# Nanobody design against a PqqD family protein

The target was a PqqD family protein from an unclassified member of the Caldilineaceae, and the sequence used may be a single domain of it. The binder was a 125-residue nanobody (VHH). Both chains are numbered sequentially, with no antibody numbering scheme.

Target sequence: MASKPKIHLATRVQQSPNPIATSPVDEDLMMFSQERNSYFALKGPARAIWERIAQPIVVEQLCEELTAEFDDVDIDECQRDVIAFLTELQDEGLIRLID

Starting nanobody: QVQLVESGGGSVQAGGSLRLSCAASGSVDEGAVLGWFRQAPGKEREGVAALARFFRSTYYANSVKGRFTVSLDNAKNTVYLQMNSLKPEDTALYYCAASDSFFGDAFDAEQYKYWGQGTQVTVSA

Here is the predicted structure of the unmutated complex.
Amino acid sequence: MASKPKIHLATRVQQSPNPIATSPVDEDLMMFSQERNSYFALKGPARAIWERIAQPIVVEQLCEELTAEFDDVDIDECQRDVIAFLTELQDEGLIRLID
Amino acid sequence: QVQLVESGGGSVQAGGSLRLSCAASGSVDEGAVLGWFRQAPGKEREGVAALARFFRSTYYANSVKGRFTVSLDNAKNTVYLQMNSLKPEDTALYYCAASDSFFGDAFDAEQYKYWGQGTQVTVSA
Repeated sequence: MASKPKIHLATRVQQSPNPIATSPVDEDLMMFSQERNSYFALKGPARAIWERIAQPIVVEQLCEELTAEFDDVDIDECQRDVIAFLTELQDEGLIRLID
Repeated sequence: QVQLVESGGGSVQAGGSLRLSCAASGSVDEGAVLGWFRQAPGKEREGVAALARFFRSTYYANSVKGRFTVSLDNAKNTVYLQMNSLKPEDTALYYCAASDSFFGDAFDAEQYKYWGQGTQVTVSA
């Protein structure tokens, strides 16, 4: 099996085209993980990331948009945390990298 | 690997306040969600508050919402639980916990891989 490519600032990402069950509950987005056979919640910035990657977007641009939405977020911290979050979404098969 | 050490527990009268601290060491990138749990004698361990390190999104059990505040000092790698307006039913052993995953119920203890040893909070009437 080939290892998954690492995500970095120049990477373009998008939600996987495979169907996934989601449901809004109050401020949260509930998602079903088939691998874990369980639900998990995306709150605040995590939900904002998920919604913004419905269309292809470069990670650096995604981070710029998030820092514009959240006034107290340092860009370097944002980039590190976004990359970590996207990497976990990749490990769960929830996103894909776009050439 | 993440190692967690709680402090700040003690005894207070109802209506009082305490601030718990949880110092984390080791690889901080493995602590994606930081949570506070508590266990009263004879009861199951329950989630109290959690903070997703990612943008510091916070989560609270209904029984503590408005009274407790979770926060993170990234420079010190320390998560805090500020507990105000304490009640006798808040008496419990309080644990700090860390998960390396953003997924799952923040109050499901099985989602957390790393646990502190606990600090006792006792609230007298």

The site on the target combined a strand from Ser38 to Leu42, nearby loops, and helices bearing both nonpolar residues (Ala46, Ile49, Val82, Phe85, Leu89) and acidic ones (Glu77, Asp81, Glu88, Glu92). Nothing here was measured experimentally: all structures and binding effects are computational predictions.

Each design was made from, and compared with, the best one so far, called the working design. At first this was the starting nanobody, which could not be placed reliably on the target.

## 1. R53D/G104Y

The pair R53D/G104Y was predicted to be neutral and was not kept. It reversed a charge in CDR2 and added an aromatic ring to CDR3, but the nanobody's placement stayed too uncertain to assign contacts.

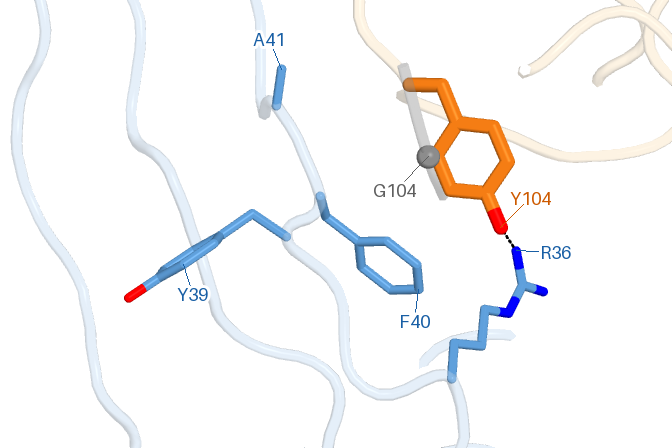
G104Y near target Arg36, Tyr39, Phe40 and Ala41, with the old side chain gray, the new one orange and target residues blue. Only one of the repeated predictions is pictured each time, with dashes for its possible hydrogen bonds; the text follows the consensus of the predictions, so the two can differ.

## 2. R53K

Predicted affinity fell with R53K, which was dropped. Lysine preserved the positive charge in CDR2, and with no dependable model of either complex, contacts could not explain the decline.

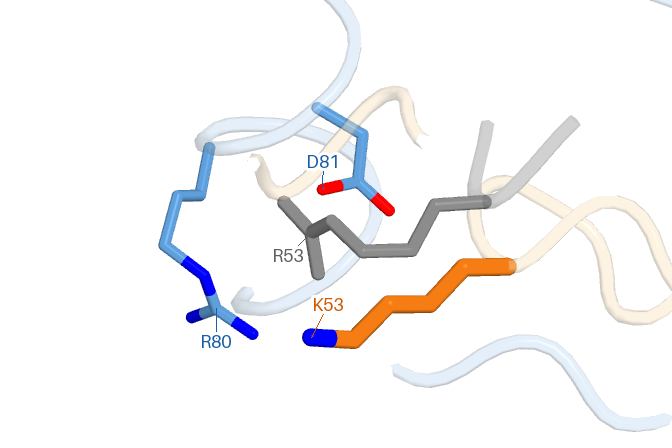
R53K with target Arg80 and Asp81.

## 3. L34Y/S57T

L34Y/S57T was computed to be favorable and became the working design. The nanobody now had a defined position, with Thr57 in CDR2 resting against the target's Lys43. Tyr34 in CDR1 made no consistent contact, although it may have supported the loops. Neither mutation could be credited separately.

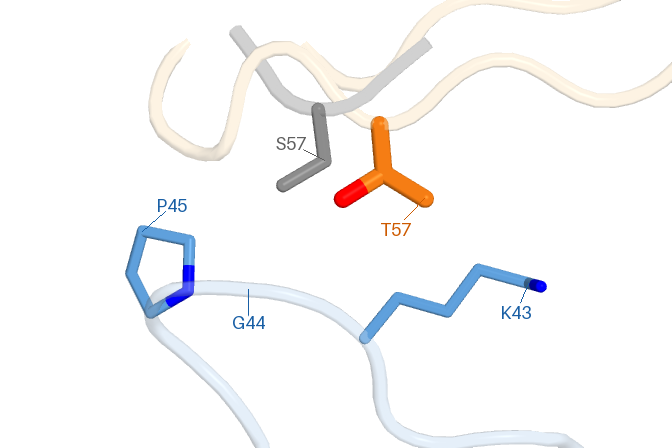
S57T with target Lys43, Gly44 and Pro45.

## 4. F103L/G104I

With F103L/G104I in CDR3, predicted affinity rose sharply, and both mutations were carried forward. Phe103 had lain against the target's Arg36, Phe40, Glu88, Leu89 and Glu92. Leu103 packed against Phe40, Phe85, Glu88 and Leu89 and made a backbone hydrogen bond to Arg36. Ile104 only grazed Phe40 and Ala41, little more than glycine had done.

Elsewhere, the binder's Phe54 reached target Val82, while its Phe102 left Ala84. Leucine may have seated better in the nonpolar patch, but isoleucine could also have helped by stiffening the loop.

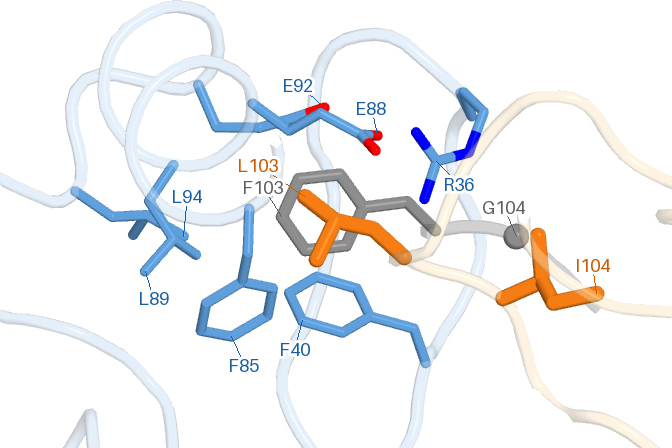
F103L/G104I with target Arg36, Phe40, Phe85, Glu88, Leu89 and Glu92.

## 5. L103W

L103W was predicted to be strongly deleterious and was discarded. Tryptophan spread onto the target's Met31, Ser33, Arg36, Glu92 and Leu94 and hydrogen-bonded to Glu88, but lost leucine's contact with Phe85. New contacts also appeared at the binder's Glu30, Phe55 and Phe102. The larger ring probably shifted the fit, and touching more of the target did not compensate.

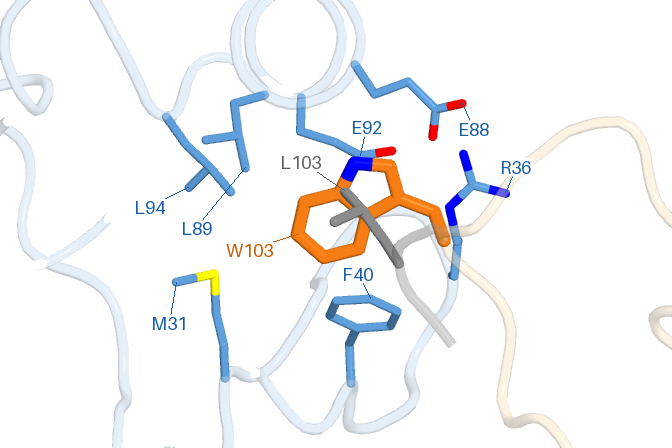
L103W with target Met31, Arg36, Phe40, Glu88, Leu89 and Leu94.

## 6. T58V/L103F

The T58V/L103F design was expected to be a much weaker binder, so the working design stood. Position 58 in CDR2 only brushed the target's Lys43 with either side chain. Phe103 retained leucine's partners and extended against Arg36 and Glu92. Excess bulk at 103 was a plausible cause, though losing the threonine hydroxyl could have contributed.

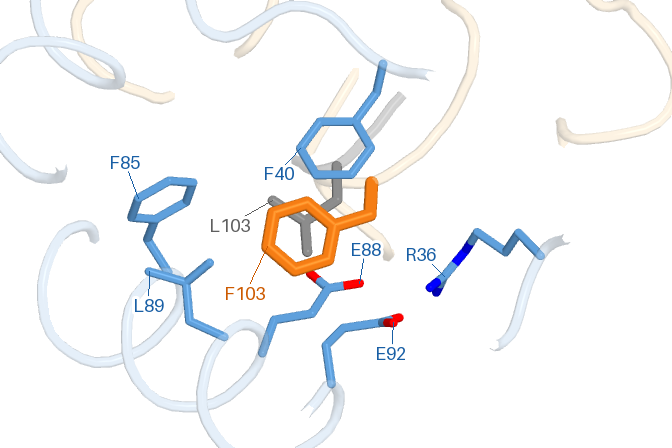
L103F with target Arg36, Phe40, Phe85, Glu88, Leu89 and Glu92.

## 7. F54L

F54L in CDR2 was predicted to be beneficial and joined the working design. Like phenylalanine, leucine packed against the target's Ala46, Ile49, Asp81 and Val82, but it exchanged Pro45 for Phe85. The binder's Phe102 regained Ala84, and its Asn74 lost a hydrogen bond to Glu77. A compact, branched side chain seemed to fit between these helices better than a flat ring.

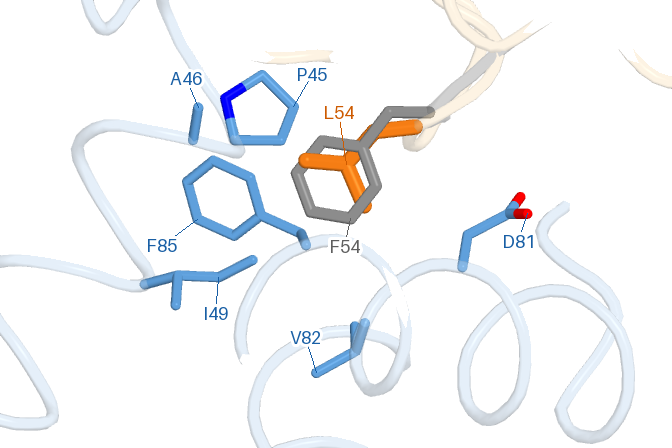
F54L with target Pro45, Ala46, Ile49, Asp81, Val82 and Phe85.

## 8. A52L

A52L left predicted affinity about the same and was not adopted. Ala52 in CDR2 had no lasting contact, and leucine just reached the target's Ala46. The binder gained hydrogen bonds from Tyr59 to the Ala41 backbone and from Gln111 to Ser38, but lost the Leu103 backbone bond to Arg36. These changes may have offset each other.

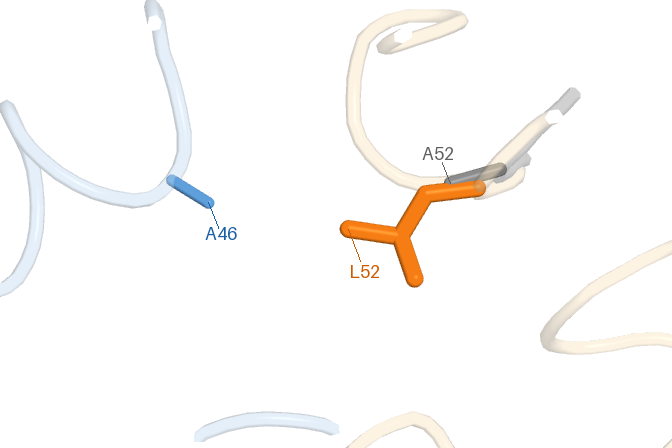
A52L with target Ala46.

## 9. R53Y/S101R

R53Y/S101R was computed to be unfavorable and was set aside. Tyr53 removed a positive charge from beside the target's Arg80, but also gave up most of the packing against Asp81. In CDR3, Ser101 had hydrogen-bonded to target Arg36 and Glu88. Arg101 formed salt bridges with Glu88 and Glu92 but brought a like charge close to Arg36. That repulsion, or the looser contact at 53, may have outweighed the new bridges.

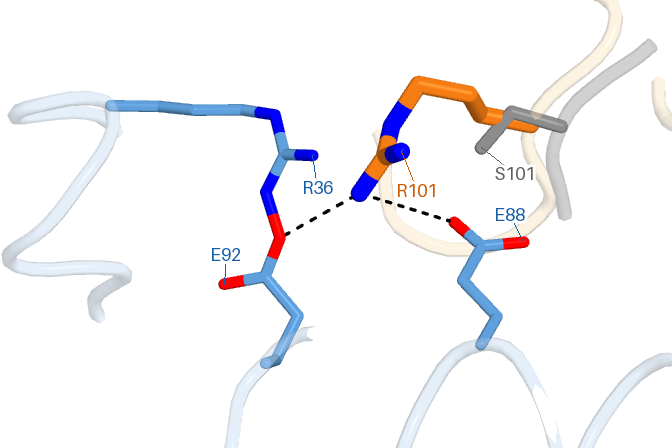
S101R with target Arg36, Glu88 and Glu92.

## 10. A32R

Predicted affinity rose with A32R, which was carried forward. Ala32 in CDR1 had made no steady contact, whereas arginine formed a salt bridge with the target's Glu88. The gain probably came from reaching this acid from an unused position, leaving the binder's Ser101 to hydrogen-bond to it as well.

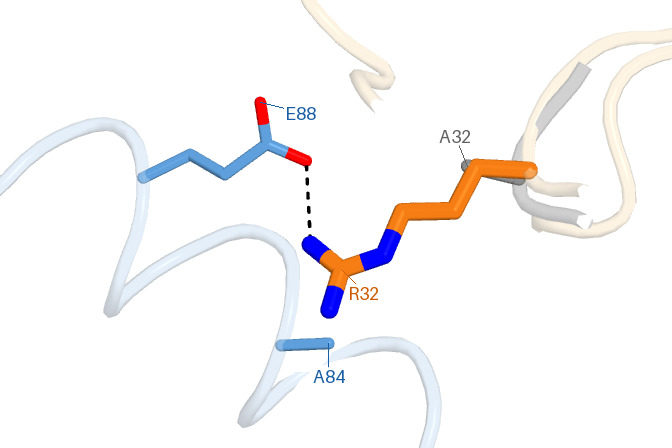
A32R with target Ala84 and Glu88.

## 11. F55G/S101G

For F55G/S101G, predicted affinity fell steeply, and the pair was rejected. Phe55 in CDR2 had covered the target's Pro45, Leu66, Phe70, Val73 and Cys78, while glycine merely skimmed Pro45. Gly101 lost serine's hydrogen bond to Glu88, and the binder's Arg32 lost its salt bridge there, although Leu103 gained a backbone bond to the same acid. Either the lost packing or the disrupted polar contacts could have been responsible.

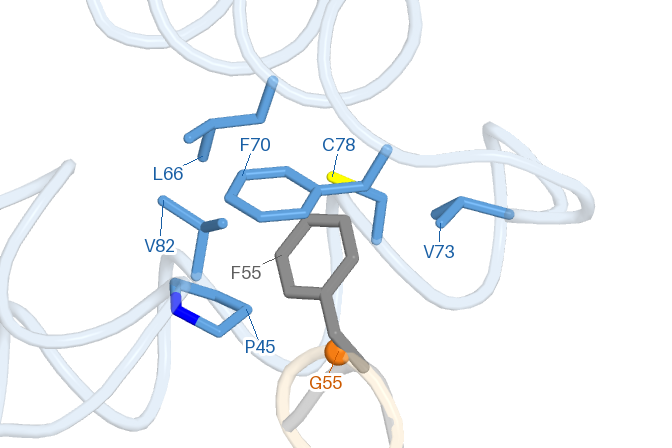
F55G with target Pro45, Leu66, Phe70, Val73, Cys78 and Val82.

## 12. F102W

F102W in CDR3 was computed to be highly unfavorable and was not kept. Tryptophan preserved phenylalanine's packing against the target's Phe85 and Glu88, along with the backbone hydrogen bond to Glu88, and also reached Asp81. The contacts did not explain so large a loss, though the bigger ring may have been crowded against the helix.

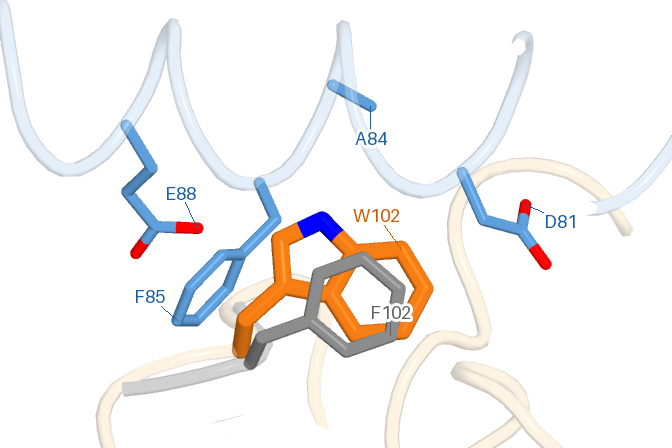
F102W with target Asp81, Ala84, Phe85 and Glu88.

## 13. L54F

The reversion L54F was predicted to be deleterious, so leucine stayed. Phenylalanine regained the target's Pro45 and lost Phe85. This mirrored design 7 and supported the inference that leucine suited the space better.

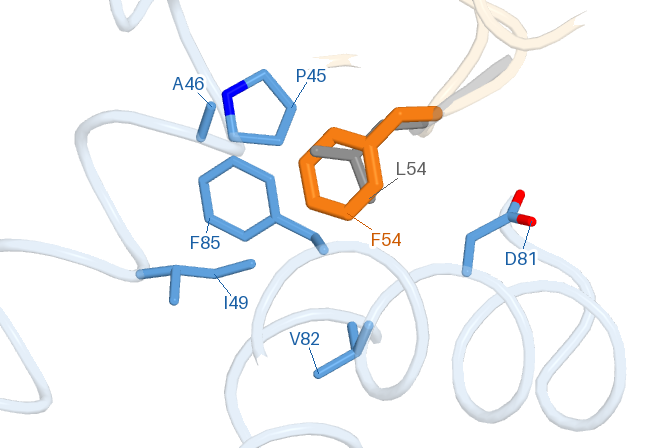
L54F with target Pro45, Ala46, Ile49, Asp81, Val82 and Phe85.

## 14. S101I/L103F

S101I/L103F was expected to give a far weaker binder and was discarded. Ile101 leaned on the target's Glu88 but could not replace serine's side-chain hydrogen bond. Phe103 lost Phe85, spread to Ser33, Glu92 and Leu94, and made backbone hydrogen bonds to Arg36 and Glu88. A nonpolar group beside the acid and a displaced ring may both have been costly.

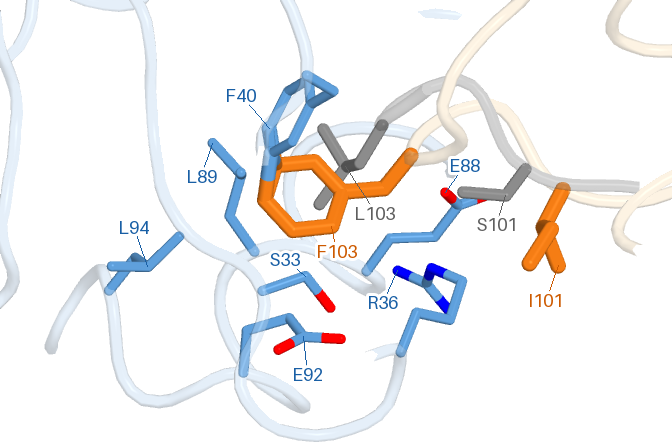
S101I/L103F with target Ser33, Arg36, Phe40, Glu88, Leu89 and Glu92.

## 15. S101E/F102K

Predicted affinity fell heavily with S101E/F102K, and the working design was retained. The complex could no longer be modelled with confidence. Glutamate would be expected to repel the target's Glu88, which Ser101 had bonded to, and lysine removed the ring that had packed on target Phe85. The two effects could not be separated.

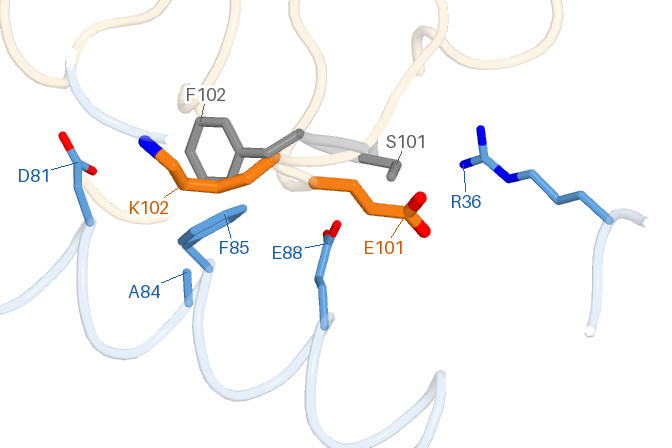
S101E/F102K with target Arg36, Asp81, Ala84, Phe85 and Glu88.

## 16. L103F

On its own, L103F was computed to be unfavorable and was dropped. Phenylalanine kept the target's Phe40, Phe85, Glu88 and Leu89, adding Glu92 and a backbone hydrogen bond to Arg36. Lost contacts therefore could not account for the decline, and the ring's size or shape was the likelier cause. The larger fall in design 14 suggested that S101I had carried an additional cost there.

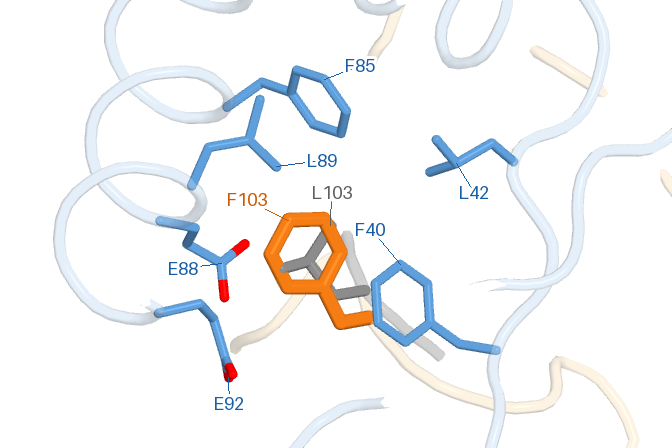
L103F with target Phe40, Leu42, Phe85, Glu88, Leu89 and Glu92.

## 17. R56P/S99T

R56P/S99T was predicted to be deleterious and was not adopted. Arg56 in CDR2 had formed a salt bridge with the target's Glu77, whereas proline only grazed Pro45. Position 99 in CDR3 had no steady contact before or after. New contacts from the binder's Phe55, Ile104 and Gln111 did not make up the difference. The lost bridge or proline's backbone constraint was a likely cause, but neither mutation was tested alone.

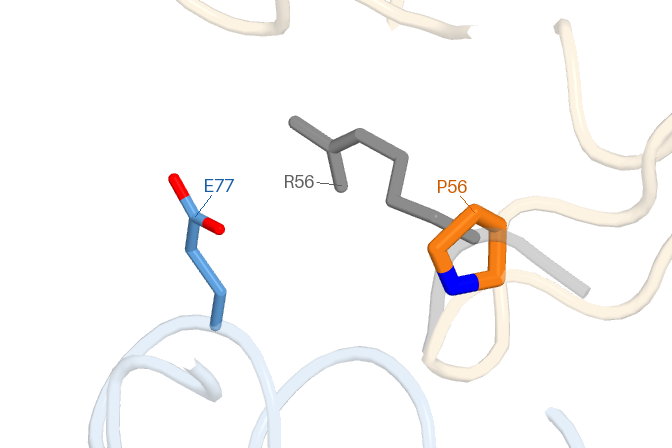
R56P with target Glu77.

## 18. F55G/A106P

F55G/A106P was predicted to be neutral, leaving the working design unchanged. Gly55 again gave up the packing around the target's Leu66, Phe70, Val73 and Cys78. Pro106 in CDR3 lightly touched Ala41, where alanine had no steady contact. The binder also gained a backbone hydrogen bond from Thr58 to Lys43 and a backbone-to-backbone bond between Ile104 and Ala41.

These additions may have compensated for the missing ring. Phe55 was thus dispensable in this setting, and the loss in design 11 could not be assigned to F55G alone.

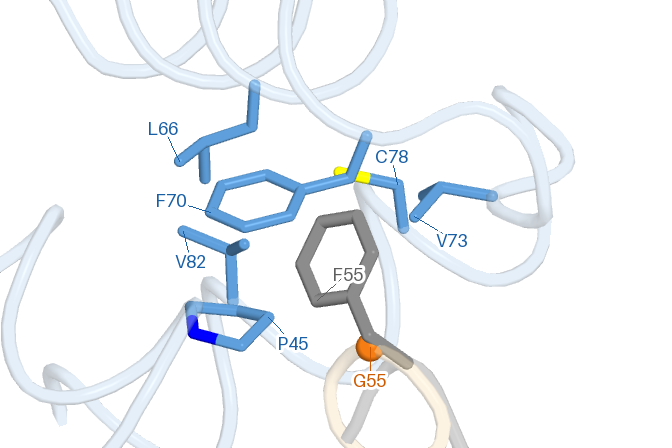
F55G with target Pro45, Leu66, Phe70, Val73, Cys78 and Val82.

## The best design and what the predictions favored

Design 10 was the best overall, carrying A32R/L34Y/F54L/S57T/F103L/G104I. It had a confidently modelled interface and was expected to be a much stronger binder than the starting nanobody.

Final nanobody: QVQLVESGGGSVQAGGSLRLSCAASGSVDEGRVYGWFRQAPGKEREGVAALARLFRTTYYANSVKGRFTVSLDNAKNTVYLQMNSLKPEDTALYYCAASDSFLIDAFDAEQYKYWGQGTQVTVSA

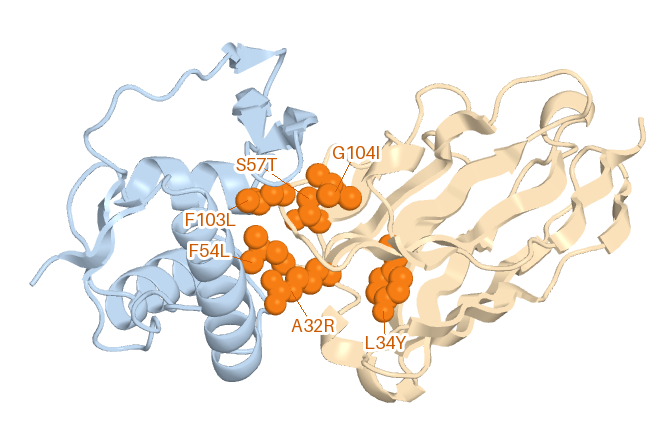
The final complex, with the target pale blue, the binder pale orange and side chains that differ from the start shown as orange spheres.

The predictions favored medium-sized nonpolar side chains around the target's Phe85. The binder's Leu54 reached it beside Ala46, Ile49 and Val82, and Leu103 reached it beside Phe40 and Leu89, while Phe102 packed on it and bonded to Glu88 through its backbone. Binder Phe55 covered the patch around target Phe70, though its necessity was uncertain, and Thr57 and Tyr59 rested on target Lys43.

The target's acids were best met by the binder's Arg32 and the small, polar Ser101 at Glu88, and probably by Arg56 at Glu77. Every design that replaced Ser101 had lower predicted affinity, although each also carried another mutation. The predictions argued most clearly against aromatic rings at binder positions 54 and 103 and tryptophan at 102, even where the larger side chain touched more of the target.